Designing a minibinder against an Oscillatoriales SH3b protein

The target is an SH3b domain-containing protein from Oscillatoriales. Its site spans strands and loops, with a hydrophobic patch lying between basic side chains and a polar, partly acidic loop.

Target sequence: MTLTATPAFGQQQCNTFVIYDPNDTSVNVRTAPNGNVIRGIPNGSKTSVTGEQQGWYKVTFDSRFDDITGFMKKELLWRSTRRYAMDSKDTFVNLRESPEGRVIRQVRNGTPLTVLEGNTNQWAKVRLENGSGTVGYMYNSLIADPSCDSN

Starting binder, 85 residues: MSEEQVLLSVELLDSFDDIEDELKKMSKEEFKKKLLENNAFKKLKKFLSEEQVETIVNEVEEARKANGFVVPQLAKSLNRILKAQ

Predicted complex (target, then binder):
Amino acid sequence: MTLTATPAFGQQQCNTFVIYDPNDTSVNVRTAPNGNVIRGIPNGSKTSVTGEQQGWYKVTFDSRFDDITGFMKKELLWRSTRRYAMDSKDTFVNLRESPEGRVIRQVRNGTPLTVLEGNTNQWAKVRLENGSGTVGYMYNSLIADPSCDSN
Amino acid sequence: MSEEQVLLSVELLDSFDDIEDELKKMSKEEFKKKLLENNAFKKLKKFLSEEQVETIVNEVEEARKANGFVVPQLAKSLNRILKAQ
């Protein structure tokens, strides 16, 4: 699955993924890369990635799954593209026609977004989910991830 | 399943996992309303008949009555129905 975003390993940001195998109802957690199956975890469950080894992520689950750790194939882990605009120093975020380009719209803080192209540096391509469907570019630092709020 | 359907399913399941405890306490009618107002599900609905939506809602209600988790059953029902397309 080439659509799965991979976070930088070891950072103190959100390393949470949704597990999903489109050909099954669950994803296997294994003792090692290609190792014995510990158990299946239902599609749609969230996991945290704590390591990587050649096509496999080391994953950790919460107490719903007995705090199990193990390995899963990278392609069965998906990052949600749900985000929202948030500039803590202002009430809006500028939406631009291109990276560093002309501002085409001021987008209120809290506006839901879909990330269309993951960060190539400072800029993300987004679609506004406020009904307009407008597509443009925003600073990555001004895009918040609700799945990382872990409330 | 197309990649679009997988991504939309992931978006729906991600958002609903955040409120699993609330979902467990909903009536069937409250759950259906919550599902239909979800932005990812609105997009998925274009691939589903009204009967298929009702089947998903009913299967989730049965899981809830059996003290099961809502999100795992929603994922299972949705995957099965979308794959059958």

Target Val18, Tyr20 and Trp78 form the patch, and target Lys46 and Arg82 supply positive charge. The binder's helix 1 lies across these residues, helix 5 reaches the loop around target Asp24, and helix 3 approaches target Arg127 and Glu129. Every structure and binding outcome here comes from computation rather than experiment. Mutations are always in the binder, and each variant is built from and compared with the working design, the best so far.

1. Binder Val10, in helix 1, rests against target Val18, Tyr20 and Trp78. What's the likely effect of p.Val10Arg? Result: Likely a large loss in binding. The variant has no reliable modelled placement, plausibly because a long, charged side chain is costly to bury in a hydrophobic patch.

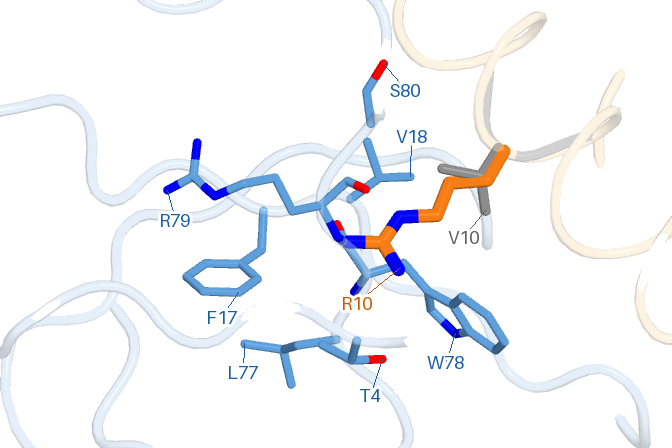
The p.Val10Arg site on the earlier pose, with the old side chain gray, the new one orange, and target residues including Val18 and Trp78 blue. These views use one predicted model apiece and draw its polar contacts as dashes; a bond that most other predictions lack is treated as absent in the text.

2. Binder Leu7 touches target Trp78, binder Glu11 hydrogen-bonds to target Ser80, Thr81 and the Arg82 backbone, and binder Leu13 meets target Tyr20 and Gly44. What's the binding outcome of p.Leu7Arg, p.Glu11Phe and p.Leu13Pro together? Result: A large predicted reduction. No dependable complex emerges. Proline may disrupt helix 1 while the other mutations remove useful contacts, but their effects cannot be separated.

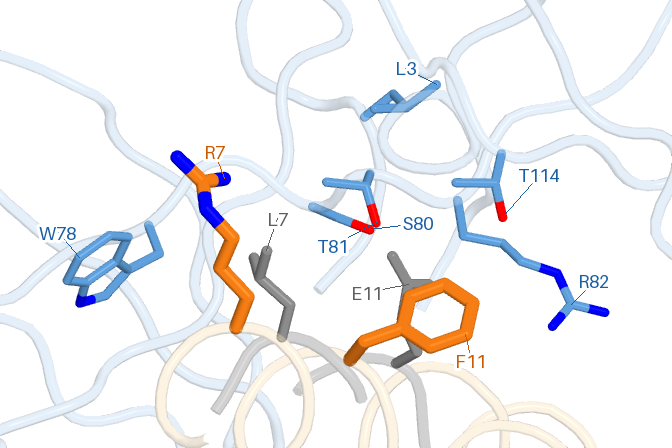
Mutations p.Glu11Phe and p.Leu7Arg with target Trp78, Ser80, Thr81 and Arg82.

3. Binder Ser15, in helix 1, lies against target Arg82. Up, down, or flat: how does p.Ser15Asp affect binding? Result: Down, in the prediction. The aspartate only grazes that arginine, and binder Asn79 shifts its hydrogen bond from the backbone of target Asp24 to that of Pro22. Binder Asp14 and Asp18 already pair with the arginine, so another acid may merely crowd like charges.

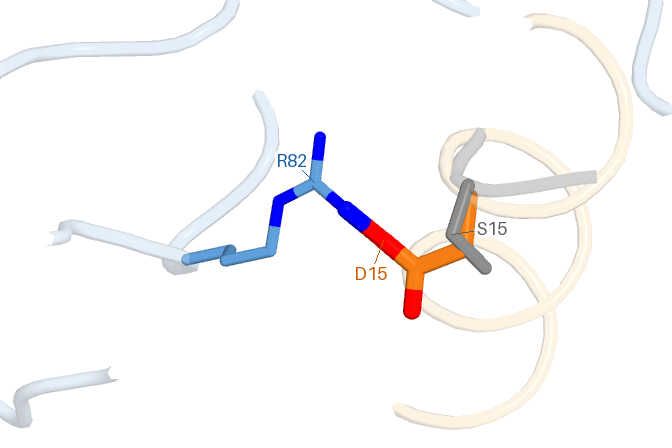
Mutation p.Ser15Asp beside target Arg82.

4. Binder Asn79, in helix 5, hydrogen-bonds to the backbone of target Asp24. What's the likely effect of p.Asn79Arg? Result: Likely a large loss in binding. The binder's position becomes uncertain. Although the target loop carries acids, it may need a short amide that fits its backbone more than it needs a positive charge.

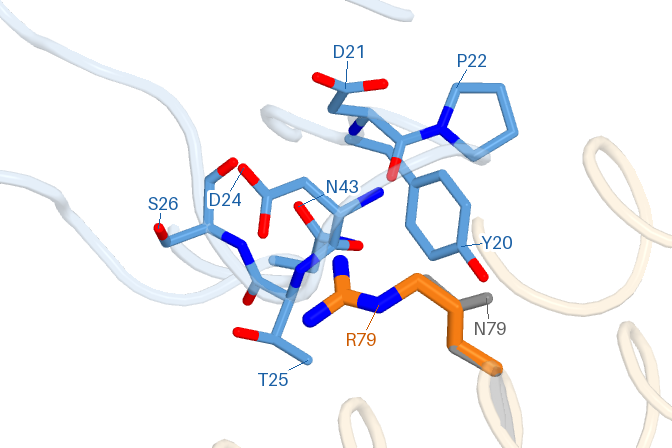
Mutation p.Asn79Arg on the earlier pose, with target Asp21, Pro22 and Asp24.

5. Binder Glu3, in helix 1, has no steady partner, binder Asp18 forms salt bridges with target Lys46 and Arg82, and binder Asn79 bonds to target Asp24. What's the binding outcome of p.Glu3Arg, p.Asp18Asn and p.Asn79Glu? Result: A steep predicted reduction. The complex cannot be modelled with confidence. Neutralizing a salt-bridge partner could hurt, as could putting an acid beside an acidic loop, but neither is tested alone.

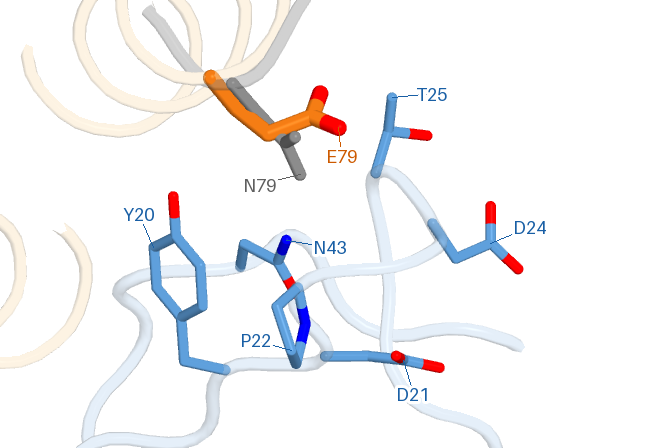
Mutation p.Asn79Glu with target Asp21, Pro22 and Asp24.

6. Binder Val10 still sits among target Val18, Tyr20 and Trp78. Up, down, or flat: how does p.Val10Trp affect binding? Result: Far down, as computed. No trustworthy pose is found. Since tryptophan and arginine both fare badly, limited room is a reasonable explanation: being hydrophobic does not appear to be enough.

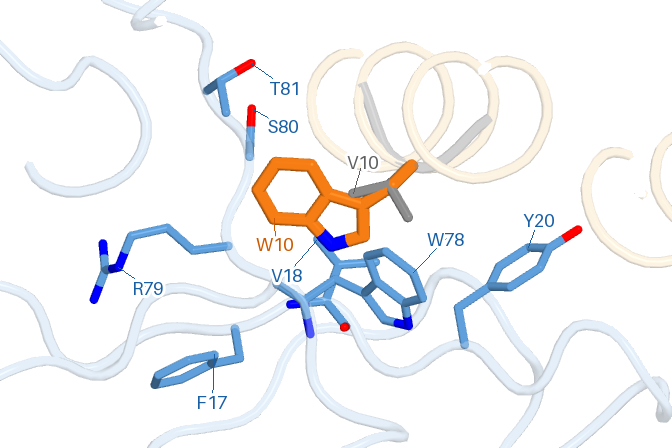
Mutation p.Val10Trp on the earlier pose, with target Val18, Tyr20 and Trp78.

7. Binder Glu11, in helix 1, hydrogen-bonds to target Ser80, Thr81 and the Arg82 backbone. What's the likely effect of p.Glu11Trp? Result: Likely a gain in binding, and this becomes the working design. The tryptophan leans on target Arg127, and binder Val71 reaches target Gly44. Binder Asp14 trades its salt bridge with target Arg82 for packing there and a hydrogen bond to the target Thr81 backbone. An aromatic face suits arginine's flat charged group, which may help in this setting.

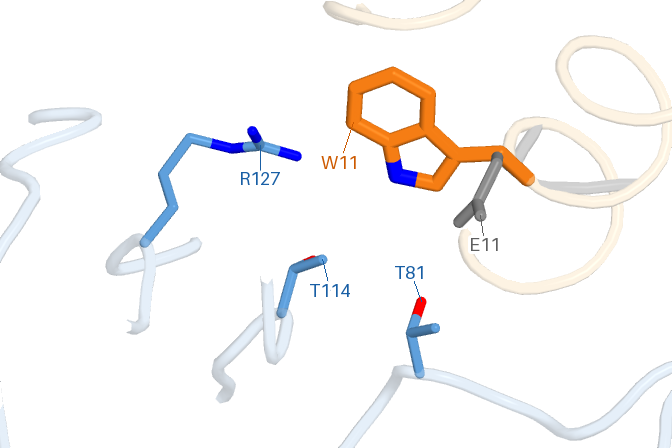
Mutation p.Glu11Trp on the new pose, with target Thr81, Thr114 and Arg127.

8. Binder Ala75, in helix 5, nestles against target Asn43. What's the binding outcome of p.Ala75Ile? Result: A large predicted reduction. Isoleucine contacts target Tyr20 instead, helix 1 contacts rearrange, and binder Val71 leaves target Gly44. The added bulk probably keeps helix 5 from seating closely.

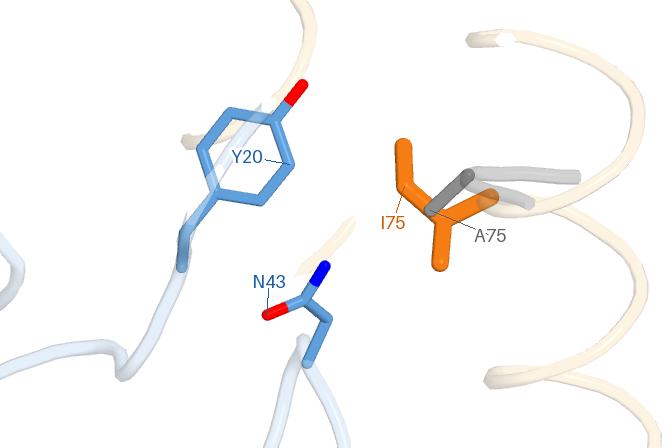
Mutation p.Ala75Ile with target Tyr20 and Asn43.

9. Binder Asn39, in helix 3, touches target Arg127. Up, down, or flat: how does p.Asn39Pro affect binding? Result: Up, in the prediction, so Pro39 joins Trp11 in the working design. The proline meets target Pro112 and Glu129. Binder Val10 gains contact with target Ser80, while target Arg82 touches binder Trp11 and regains its salt bridge with binder Asp14. The rigid ring may offer a compact surface that settles the interface.

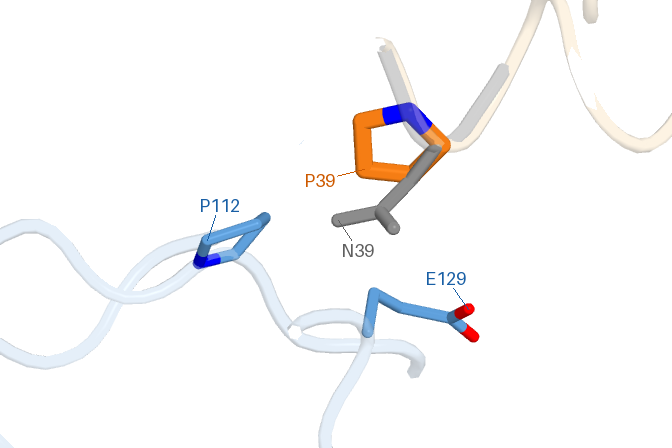
Mutation p.Asn39Pro on the new pose, with target Pro112 and Glu129.

10. Binder Ser9, in helix 1, rests on target Tyr20. What's the likely effect of p.Ser9Thr? Result: Likely a loss in binding. Threonine keeps that contact, and binder Lys83 gains a hydrogen bond to target Asn23, but target Arg82 loses its contact with binder Trp11 and its salt bridge with binder Asp14. These mixed changes do not clearly explain the result.

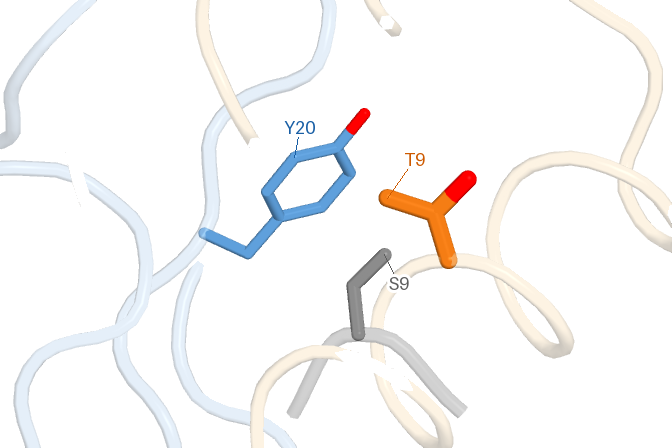
Mutation p.Ser9Thr beside target Tyr20.

11. Binder Met1, in the opening loop, touches target Tyr20 and Pro22. Binder Lys43, in helix 3, pairs with target Glu129 near the like-charged Arg127, and binder Lys83, in helix 5, skims target Pro22 and Asn23. What's the binding outcome of p.Met1Arg, p.Lys43Tyr and p.Lys83Thr? Result: A large computed reduction. The new arginine hydrogen-bonds to target Tyr20, while the new tyrosine and threonine make only glancing contact. Losing the salt bridge or the methionine's packing could contribute.

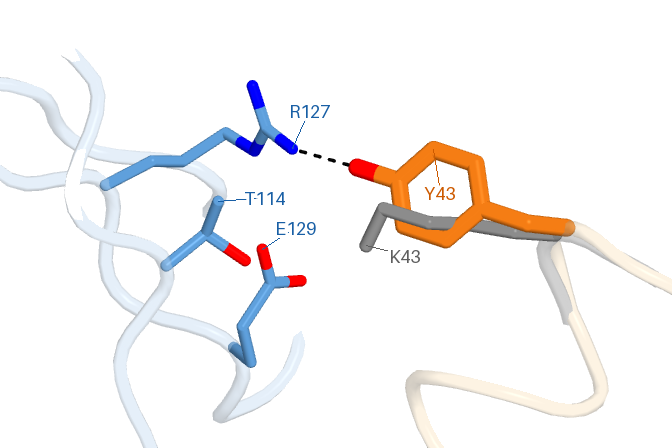
Mutation p.Lys43Tyr with target Thr114, Arg127 and Glu129.

12. Binder Trp11 now lies against target Arg82. Up, down, or flat: how does the reversion p.Trp11Glu affect binding? Result: Far down, as modelled. Glutamate hydrogen-bonds to target Thr81, but binder Val10 leaves target Ser80, and binder Pro39 leaves target Pro112 and Glu129. In this background, the tryptophan seems to support contacts beyond its own.

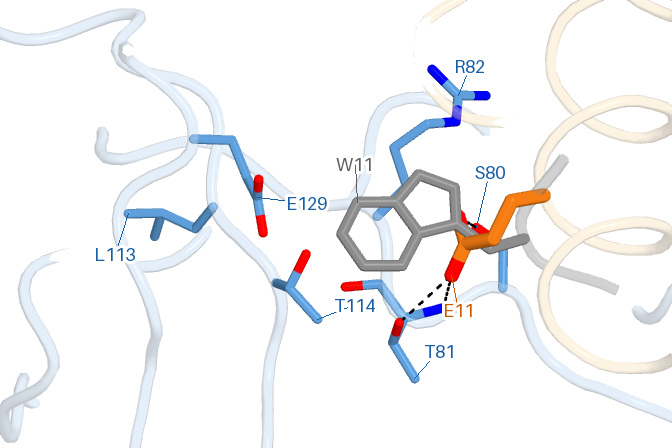
Mutation p.Trp11Glu with target Ser80, Thr81 and Arg82.

13. Binder Val10 touches the hydrophobic patch and target Ser80, binder Trp11 meets target Arg82, and binder Pro39 meets target Pro112 and Glu129. What's the likely effect of p.Val10Thr, p.Trp11Asn and p.Pro39Thr? Result: Likely a large loss in binding. No convincing arrangement is found. Making all three side chains more polar probably weakens packing, though no single mutation can be blamed.

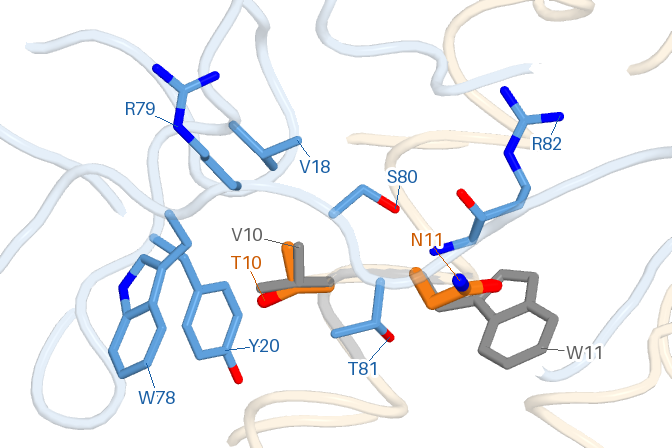
Mutations p.Val10Thr and p.Trp11Asn on the earlier pose, with target Val18, Tyr20, Trp78 and Arg82.

14. Binder Leu7 contacts target Trp78, binder Val10 occupies the patch, and binder Leu13 contacts target Tyr20 and Gly44. What's the binding outcome of p.Leu7Ile, p.Val10Ile and p.Leu13Pro? Result: A severe predicted reduction. The pose is again unresolved. Proline, shared with variant 2, is a suspect because it cannot donate a backbone hydrogen bond within the helix, but the isoleucines may also fit poorly.

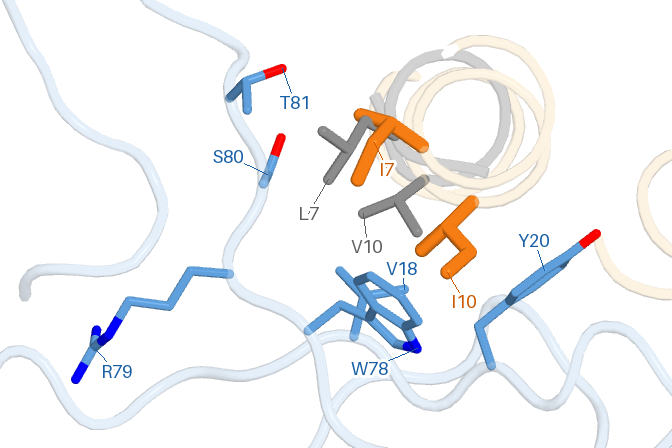
Mutations p.Val10Ile and p.Leu7Ile on the earlier pose, with target Val18, Tyr20 and Trp78.

15. Binder Leu13 spans target Tyr20 and Gly44. Up, down, or flat: how does p.Leu13Ala affect binding? Result: Far down, by prediction. Alanine still touches the glycine but no longer reaches the tyrosine, while binder Lys83 gains contact with target Asn23. Alanine suits helices, so lost hydrophobic contact is the likelier cause.

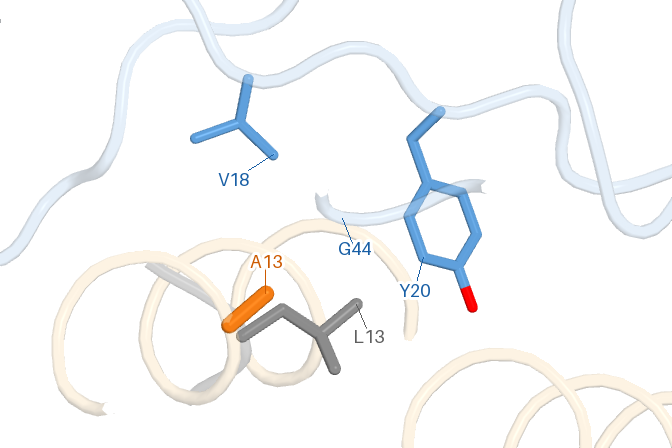
Mutation p.Leu13Ala with target Val18, Tyr20 and Gly44.

16. Binder Ser9 touches target Tyr20, and binder Trp11 touches target Arg82. Binder Asp17, also in helix 1, rests against target Lys46 and forms a salt bridge with target Arg64. What's the likely effect of p.Ser9Thr, p.Trp11Glu and p.Asp17Ala? Result: Likely a gain in binding, and all three enter the working design. Binder Thr9 and Ala17 still touch target Tyr20 and Lys46, respectively. Target Arg127 now forms a salt bridge with binder Glu11 and touches binder Pro39, while binder Asp14 trades its bridge to target Arg82 for a bond to the target Thr81 backbone. The first two mutations each fare worse alone, so p.Asp17Ala may allow a shift that suits them, although it is never tested by itself.

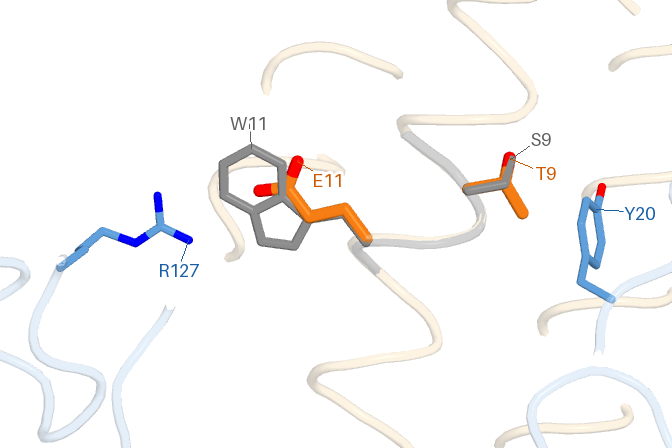
Mutations p.Trp11Glu and p.Ser9Thr on the new pose, with target Tyr20 and Arg127.

Variant 16 is the best design overall, with a confidently modelled interface and far better predicted binding than the start. It carries p.Ser9Thr, p.Asp17Ala and p.Asn39Pro, with position 11 back to glutamate.

Final binder: MSEEQVLLTVELLDSFADIEDELKKMSKEEFKKKLLENPAFKKLKKFLSEEQVETIVNEVEEARKANGFVVPQLAKSLNRILKAQ

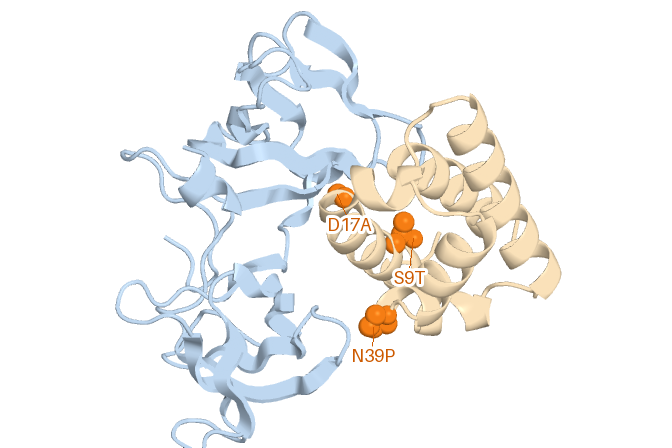
The final complex, with the target pale blue, the binder pale orange, and side chains that differ from the start as orange spheres.

What does this target want from a binder? The predictions favor an unbroken helix 1 that lays Val6, Leu7, Val10 and Leu13 over target Val18, Tyr20 and Trp78. Binder position 10 appears to need a compact hydrophobic side chain, and position 13 one long enough to reach the tyrosine. Alongside, binder Asp14 and Asp18 complement target Lys46 and Arg82. In helix 5, the predictions favor a small Ala75 and a neutral Asn79, whose amide bonds to the target loop's backbone. In helix 3, they favor Pro39.

Binder position 11 depends on context: tryptophan is preferred with Ser9 and Asp17, while glutamate serves well with Thr9 and Ala17, pairing with target Arg127. The predictions discourage large side chains at binder positions 10 and 75, an extra acid at 15, charge at 79, and alanine or, probably, proline at 13.